# Reading a minibinder's interface with a YceI family protein

The target, a YceI family protein from an Acidobacteriota bacterium (possibly a single domain of it): MTNNPENLGIRYRIDASRSSFTAQAFAEGMLSFMGHNPTFAVGRYGGEIQLDSDNREVDSMLLIAQADKLSLLDKVSAKDAAEIENTMREEVLEISRHPEIVFVSRDVSMRQIADNRYAIKINGSLSLHGETRGRTIEAEAEISGKTIRAQGEFKLKQSDFNIKKVKALGGTLKVKDEVEISFDITAEI

The starting design, a 64-residue minibinder: MEDEDEDEDEELEELEEERRELVEEFRELLEEDEEGDSNNPEDREKFKELAKRFQEVFDRMERQ

Predicted structure:
């Protein structure tokens, strides 16, 4: 008869200084003519990943990002960057009403593909712009000792989050409904 | 009898408020970790419970 201690999870804290989240929209109109798809970095976020040490499974994953900390990565004039970022904050995300973006996993499957490397499938919920939608996110992760590094990308439709078509720069910047979220997350004990 | 939509709006507003309380609770948990070693069993259980509560709230929000 084993003296069964509680399953003790291992907590990995997301290290934003070694991580990145970007959102890339796909431009139509003037910016598309110039070959640019606007890309935004998420500047402030935190989160935690907890593994079940007995089974090497993800018990839970929770991430919070500040909607007002998106910054445009593209090289444009300071005036245009400010206008684009203001449109994102005030018209797209409506940060005064919806200051946080939250993701929580419901279940995560892991399949080992090499030493310390796993194919990850995350079924979870994304709360964005006052709407909550289920998402399946695929990632490749390296889990070694004290560190998790997970990389991947997924698409989402702005219309699924009640984000209406917006225009900036006098109507010369229009974007398609789909955006691509890319992430490269490092988390440590 | 004119306010059928108010019940749905009220439920969503309550869920939004609960989400915000969970966000604040999560931020407090993260700040406590930074101030000390909180890899103890009690803090691990707090995180698991918080994630479960988020899942429950978000499941309801998705049905709205």
């Amino acid at each position: 008869m084993t003296n069964n201690p509680e399953n003790l999870g291992i907590r990995y804290r997301i290290d934003a200084s070694r991580s990145s989240f970007t959102a890339q929209a796909f431009a139509e109109g003037m910016l598309s003519f110039m070959g640019h798809n606007p890309t935004f970095a998420v500047g402030r976020y935190g989160g935690e990943i907890q593994l079940d040490s007995d089974n090497r499974e993800v018990d839970s994953m929770l991430l919070i990002a500040q909607a007002d900390k998106l910054s445009l990565l593209d090289k444009v004039s300071a005036k245009d960057a400010a206008e684009i970022e203001n449109t994102m904050r005030e018209e797209v995300l409506e940060i005064s009403r919806h200051p946080e973006i939250v993701f929580v996993s419901r279940d995560v499957s892991m399949r080992q593909i090499a030493d310390n490397r796993y194919a990850i499938k995350i079924n979870g919920s994304l709360s964005l712009h006052g709407e909550t939608r289920g998402r399946t996110i695929e990632a490749e992760a390296e889990i070694s000792g004290k560190t998790i590094r997970a990389q991947g990308e997924f698409k989402l439709k702005q219309s699924d989050f009640n984000i209406k078509k917006v225009k900036a720069l006098g109507g010369t910047l229009k974007v398609k409904d789909e955006v691509e979220i890319s992430f490269d997350i490092t988390a440590e004990i | 009898m004119e306010d059928e939509d108010e019940d749905e709006d009220e439920e969503l507003e309550e869920l939004e408020e609960e989400r915000r309380e969970l966000v604040e609770e999560f931020r407090e948990l993260l700040e406590e970790d930074e101030e000390g070693d909180s890899n103890n069993p009690e803090d691990r259980e707090k995180f698991k419970e918080l994630a479960k509560r988020f899942q429950e709230v978000f499941d309801r929000m998705e049905r709205q």

The binder lays two helices and their connecting loop across the target's strands. There the target offers a hydrophobic patch (L62, I64, V102, V104), flanked by R11, R13, E48 and Q50 on one side and R106, S125 and T132 on the other. Structures and outcomes alike are computed, and nothing is measured experimentally.

Each variant mutates the current lead, initially the starting design, and is compared with it. Mutations always refer to the binder.

## 1. R44Q, A51I, F58T

In helix 2, R44 hydrogen-bonds to target G9 and Q50, A51 grazes V104, and F58 covers V102, V104 and their neighbours. How do these mutations affect the bound state?

Result: It is predicted to be greatly stabilised, and this variant becomes the current lead. Q44 rests against target L8 and R11, I51 against V104, and T58 makes only light contact. Isoleucine may fill space that alanine leaves empty, but no mutation can be credited alone.

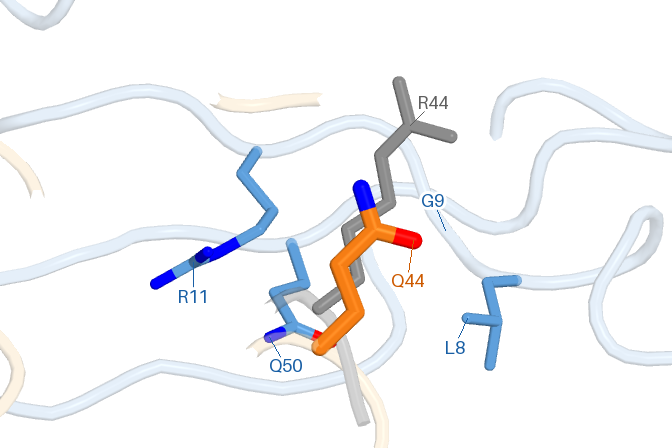
R44Q near target L8, G9, R11 and Q50, with the old side chain gray, the new one orange and target residues blue. These views use one predicted model apiece and draw its polar contacts as dashes; the text goes by what most predictions agree on, which may be fewer bonds.

## 2. P41A, E42Q

At the start of helix 2, P41 touches target L8, while E42 has no steady partner. Is this variant a gain, a loss or neutral for binding?

Result: A large predicted loss, with no reliable bound arrangement. Proline's rigid ring may help shape the entry into the helix.

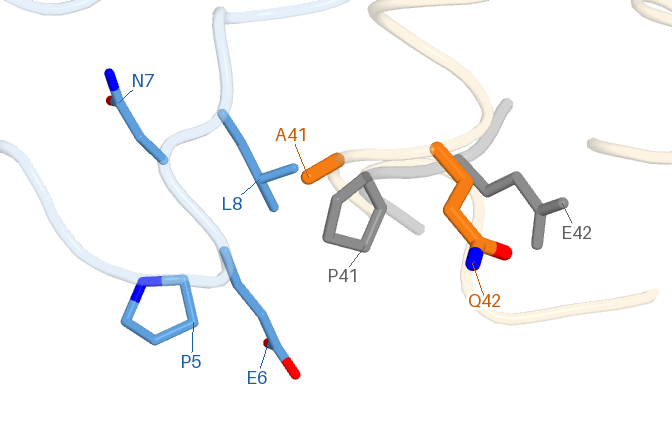
P41A and E42Q near target P5, E6, N7 and L8.

## 3. F47E, D59Y, E62L

Along helix 2, F47 lies against target E48, Q50 and L62, D59 forms a salt bridge with R106, and E62 brushes T132. Would this variant be preferred for engaging the target?

Result: No, the current lead is predicted to bind far better, and the variant cannot be placed with confidence. Plausibly, it suffers from putting a negative charge beside target E48 while removing acids near R106.

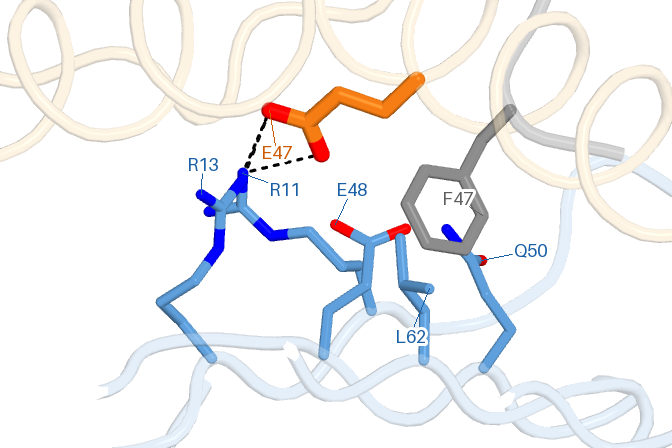
F47E near target R11, R13, E48, Q50 and L62.

## 4. D33N, E34Y

In the loop, D33 pairs with target R11 but sits near the like-charged E48, and E34 grazes R13. Do these mutations improve recognition of the target?

Result: No, predicted recognition worsens sharply, and no dependable complex emerges. Losing negative charge beside the target's arginines may outweigh any relief from repulsion.

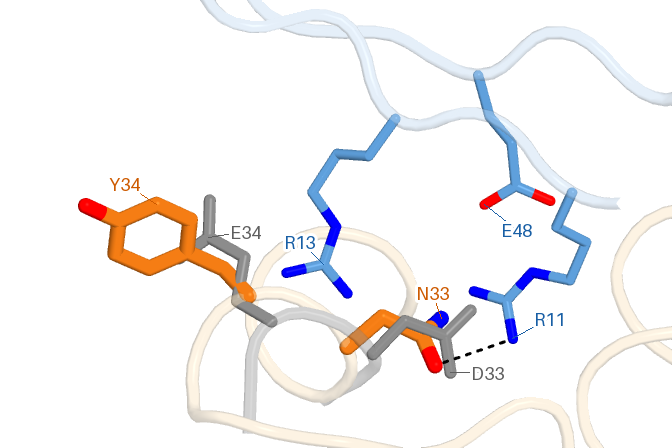
D33N and E34Y near target R11, R13 and E48.

## 5. E2T, F54I

E2, near the N-terminus, makes no lasting contact, while F54 in helix 2 leans on target V104. Does this variant make the binder less sticky toward the target?

Result: No, it is predicted to be stickier and becomes the current lead. The binder shifts: I54 meets target L62, and binder R19 reaches V102 and S127. Since T2 also stays clear of the target, a better fit of the compact isoleucine is the likelier explanation.

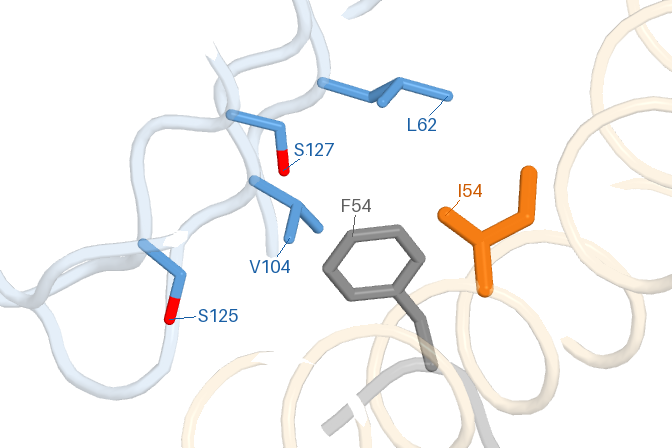
F54I near target L62, V104, S125 and S127.

## 6. Q44R, F47M

Q44 hydrogen-bonds to the backbone of target G9 and touches R11, while F47 lies against R11 and E48. Is this pair likely to harm binding?

Result: No, it is predicted to be about neutral, and the current lead stays. R44 keeps the backbone bond, and M47 still touches target R11. Restoring arginine at no evident cost suggests that R44Q was not the main source of the first gain.

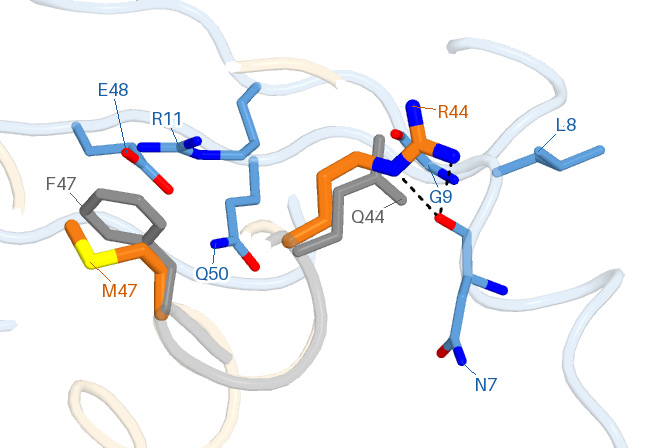
Q44R and F47M near target N7, L8, G9, R11, E48 and Q50.

## 7. E16N, E62N

E16 in helix 1 skims target G130. E62 now forms a salt bridge with target R106, hydrogen-bonds to S125 and the G134 backbone, and lies along T132 and R133. What happens to the bound state?

Result: It is predicted to be destabilised. N16 has no steady contact, and N62 keeps target S125 but loses the bonds to R106 and G134. Asparagine probably lacks the necessary reach and charge.

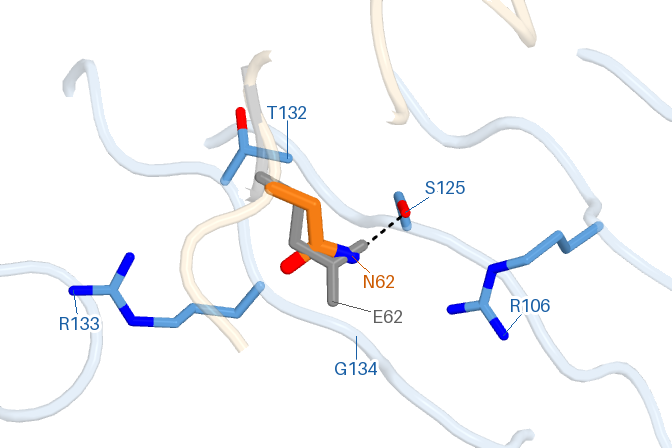
E62N near target R106, S125, T132, R133 and G134.

## 8. E45L, I54A

In helix 2, E45 has no regular partner, and I54 presses against target L62. Would you label this variant gain, loss or neutral?

Result: A large predicted loss. L45 picks up target L8, while A54 touches V104 instead of L62. Alanine probably leaves the hydrophobic centre underfilled, which a new contact at the edge cannot offset.

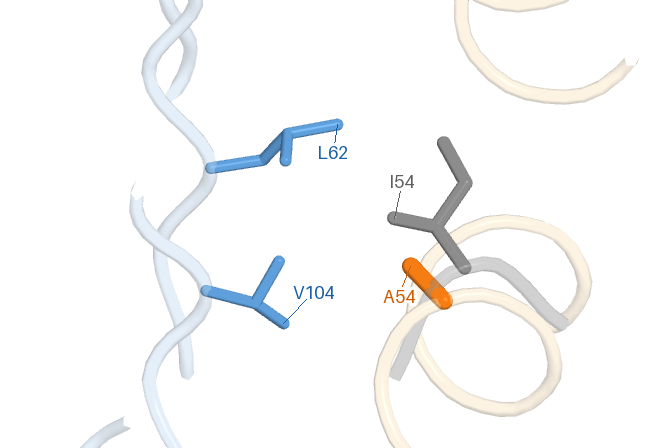
I54A near target L62 and V104.

## 9. E34I, M61S

Loop residue E34 lightly contacts target R13, and M61 in helix 2 just reaches S127 and T132. Is this variant preferable to the current lead?

Result: No, the current lead is expected to bind better. I34 gains a backbone hydrogen bond to target R13 and S61 grazes T132, but binder F26 loses contact with target I64. That loss, or the missing acid near R13, may be responsible.

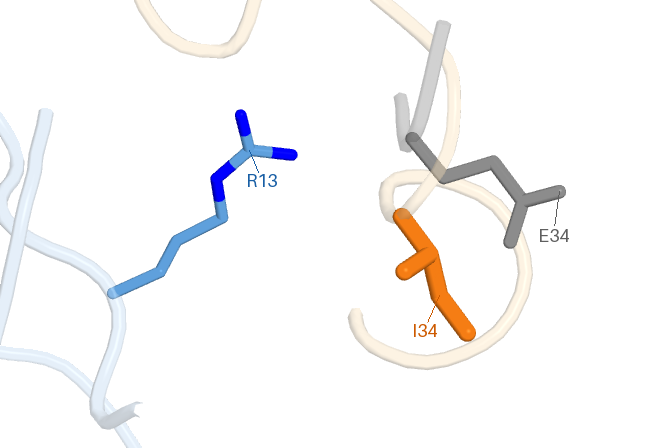
E34I near target R13.

## 10. L30V, P41A, F47M

L30 in helix 1 rests on target R13, P41 now has no steady contact, and F47 meets R11 and E48. Does this combination improve recognition?

Result: No, predicted recognition is much worse. V30 keeps target R13, M47 keeps R11, and A41 brushes L8, while binder F26 leaves target I64. Because F47M was tolerated earlier, suspicion falls on replacing the proline, though that remains an inference.

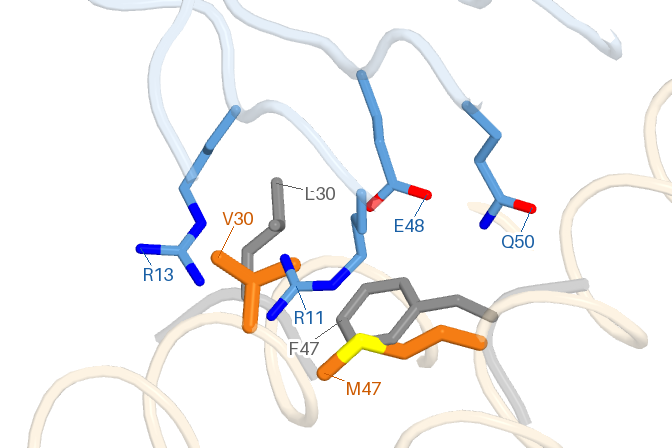
F47M and L30V near target R11, R13, E48 and Q50.

## 11. E16P, L30F

In helix 1, E16 is in slight contact with target G130, and L30 sits against R13. Does the binder become less sticky?

Result: No, it is predicted to be about equally sticky, so the current lead stays. P16 makes no steady contact, while F30 spreads over target R13, G46 and G47 without a net benefit. Position 16 appears tolerant, pointing to E62N as the earlier culprit.

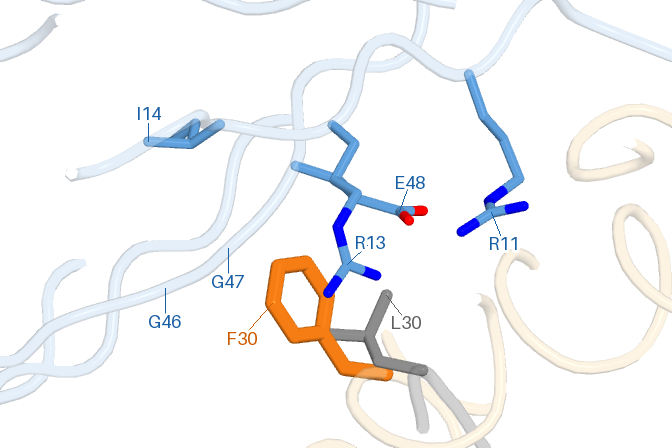
L30F near target R11, R13, I14, G46, G47 and E48.

## 12. S38D, P41F, F47Q

Loop residue S38 makes a backbone hydrogen bond with target R11, P41 has no steady partner, and F47 touches R11 and E48. Are these mutations likely to be harmful?

Result: Yes, they are predicted to be very harmful. F41 reaches target L8 and Q47 hydrogen-bonds to R11, but D38 loses its hold. Altering both S38 and P41 may disturb the turn into helix 2.

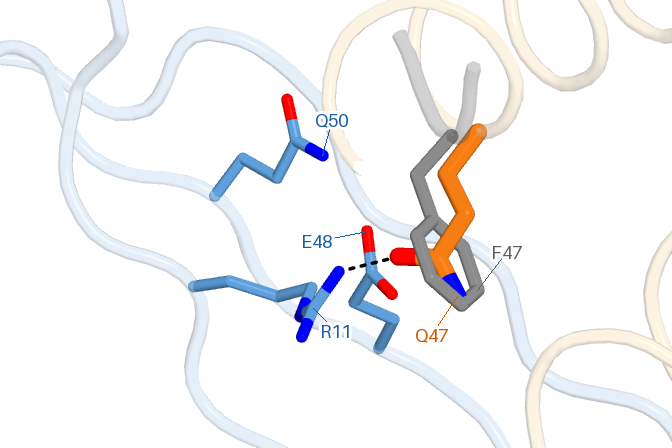
F47Q near target R11, E48 and Q50.

## 13. I51Y, D59P

I51 now sits loosely near target E48, Q50, S60 and L62, and D59 pairs with R106. How would you characterise the effect on the bound state?

Result: The model predicts destabilisation. Y51 contacts target S60, L62 and V104 and hydrogen-bonds to S105, but P59 cannot keep the salt bridge. Proline inside a helix also removes a backbone hydrogen bond, which could mask any benefit from tyrosine.

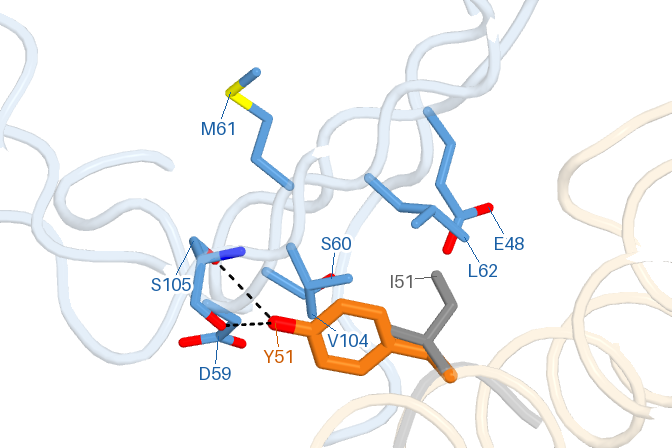
I51Y near target E48, D59, S60, M61, L62, V104 and S105.

## 14. L30V, D43Y

L30 contacts target R13, while D43, early in helix 2, has no steady partner. For binding, is this a gain, a loss or neutral?

Result: A predicted gain, and the variant becomes the current lead. V30 keeps target R13, while Y43 lies against R11 and E48 and hydrogen-bonds to R13 and E48. Binder G36 and S38 gain backbone bonds with target R11. Tyrosine is the likelier contributor, its ring covering long side chains while its hydroxyl meets their charged tips.

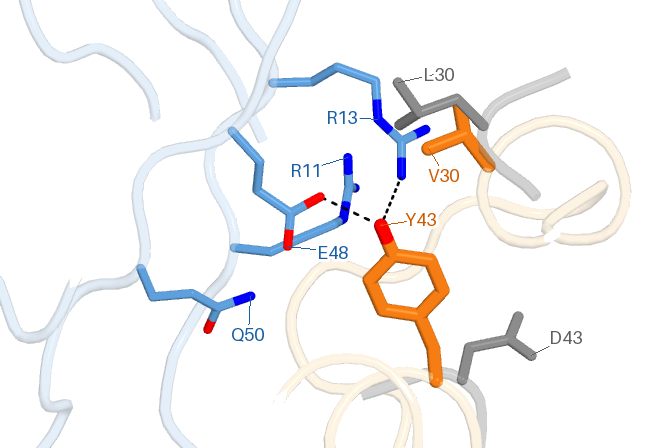
D43Y and L30V near target R11, R13, E48 and Q50.

## 15. R19L, R27Y, F47M

In helix 1, R19 touches target V102 and hydrogen-bonds to S127, and R27 pairs with E100. F47 contacts target E48 and Q50. Would this variant engage the target better?

Result: No, neither design is predicted to bind appreciably better, and the current lead stays. L19 keeps target V102, Y27 meets I64, and M47 keeps E48. Hydrophobic contact may compensate for the lost polar bonds.

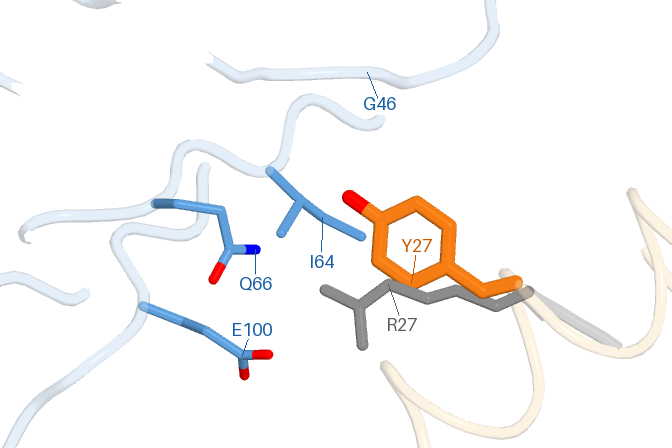
R27Y near target G46, I64, Q66 and E100.

## 16. N40E, F47M, E49A

N40 in the loop and E49 in helix 2 have no steady target contacts, while F47 rests against target E48 and Q50. Does recognition improve?

Result: No, it is predicted to worsen greatly. M47 keeps target E48, and E40 and A49 remain without partners, yet binder G36 and S38 lose their backbone bonds with target R11. N40 may cap helix 2 and organise the loop, an indirect role the contacts cannot confirm.

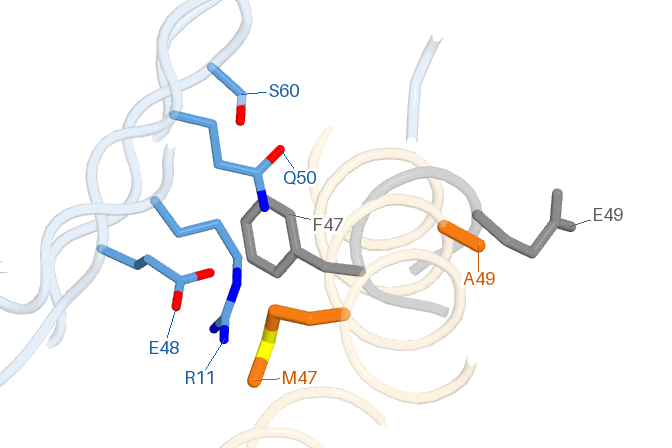
F47M and E49A near target R11, E48, Q50 and S60.

## 17. V23F, F47L, E62D

V23 in helix 1 meets target I64, F47 meets E48 and Q50, and E62 bonds to R106, S125 and G134. Is this variant less sticky?

Result: Yes, it is predicted to be far less sticky, with no trustworthy placement. Phenylalanine may crowd target I64, and aspartate may be too short despite keeping the charge, but the effects cannot be separated.

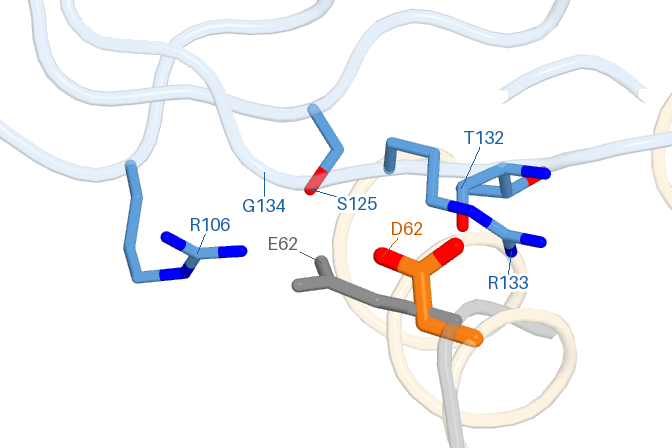
E62D, laid onto the earlier design's pose, near target R106, S125, T132, R133 and G134.

## 18. E45D, K48E, E62A

In helix 2, E45 touches target L8, K48 grazes N7, and E62 bonds to R106, S125 and G134. Is harm to binding likely?

Result: Yes, harm is predicted. D45 leaves target L8, binder E48 brushes target Q50, and A62 retains only T132. The loop also loses its backbone bonds with target R11. Stripping away E62's polar network is a likely cause.

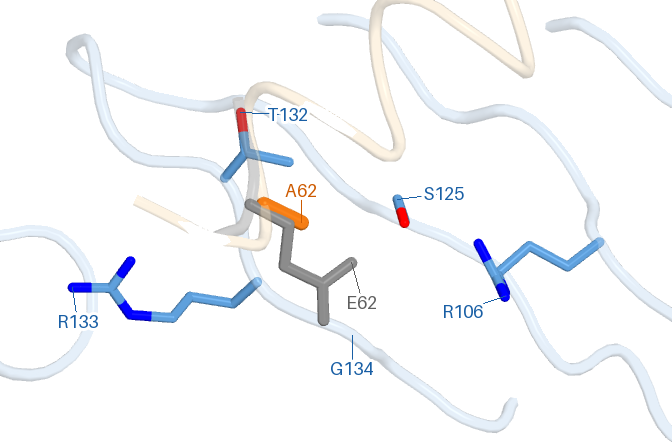
E62A near target R106, S125, T132, R133 and G134.

## The resulting design

The overall best is variant 14, carrying E2T, L30V, D43Y, R44Q, A51I, F54I and F58T. It is predicted to bind far better than the start, with a confidently modelled interface.

Its sequence: MTDEDEDEDEELEELEEERRELVEEFRELVEEDEEGDSNNPEYQEKFKELIKRIQEVTDRMERQ

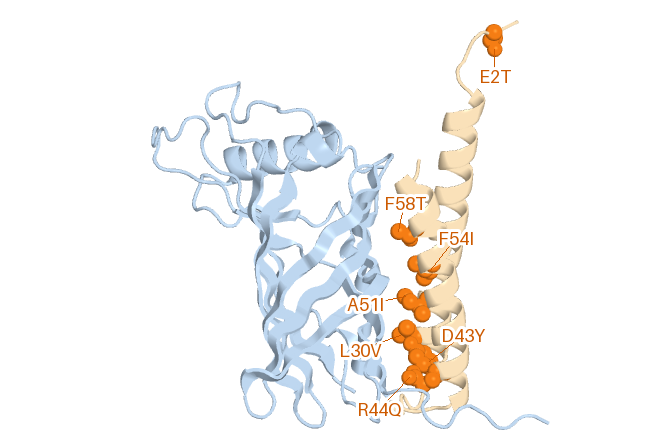
The whole final complex, with the target pale blue, the binder pale orange and side chains that differ from the start as orange spheres.

## What this target wants

The predictions favor hydrophobic cover for target L62, I64, V102 and V104, supplied by binder V23, F26, I51 and I54, with T58 alongside. At 54, isoleucine appears to fit better than phenylalanine or alanine.

On one flank, they favor tyrosine at 43 against target R11, R13 and E48, supported by an acidic loop whose backbone bonds to R11. Binder 47 accepts phenylalanine and, in some combinations, methionine. On the other flank, they favor acids at 59 and 62 facing target R106, especially glutamate at 62. Binder positions 16, 19, 27, 30 and 44 appear more permissive.

The predictions discourage replacing P41 or E62, disturbing the loop, placing proline within helix 2, and putting an acid or amide at 47. Since every variant combines mutations, these preferences for individual residues remain inferences.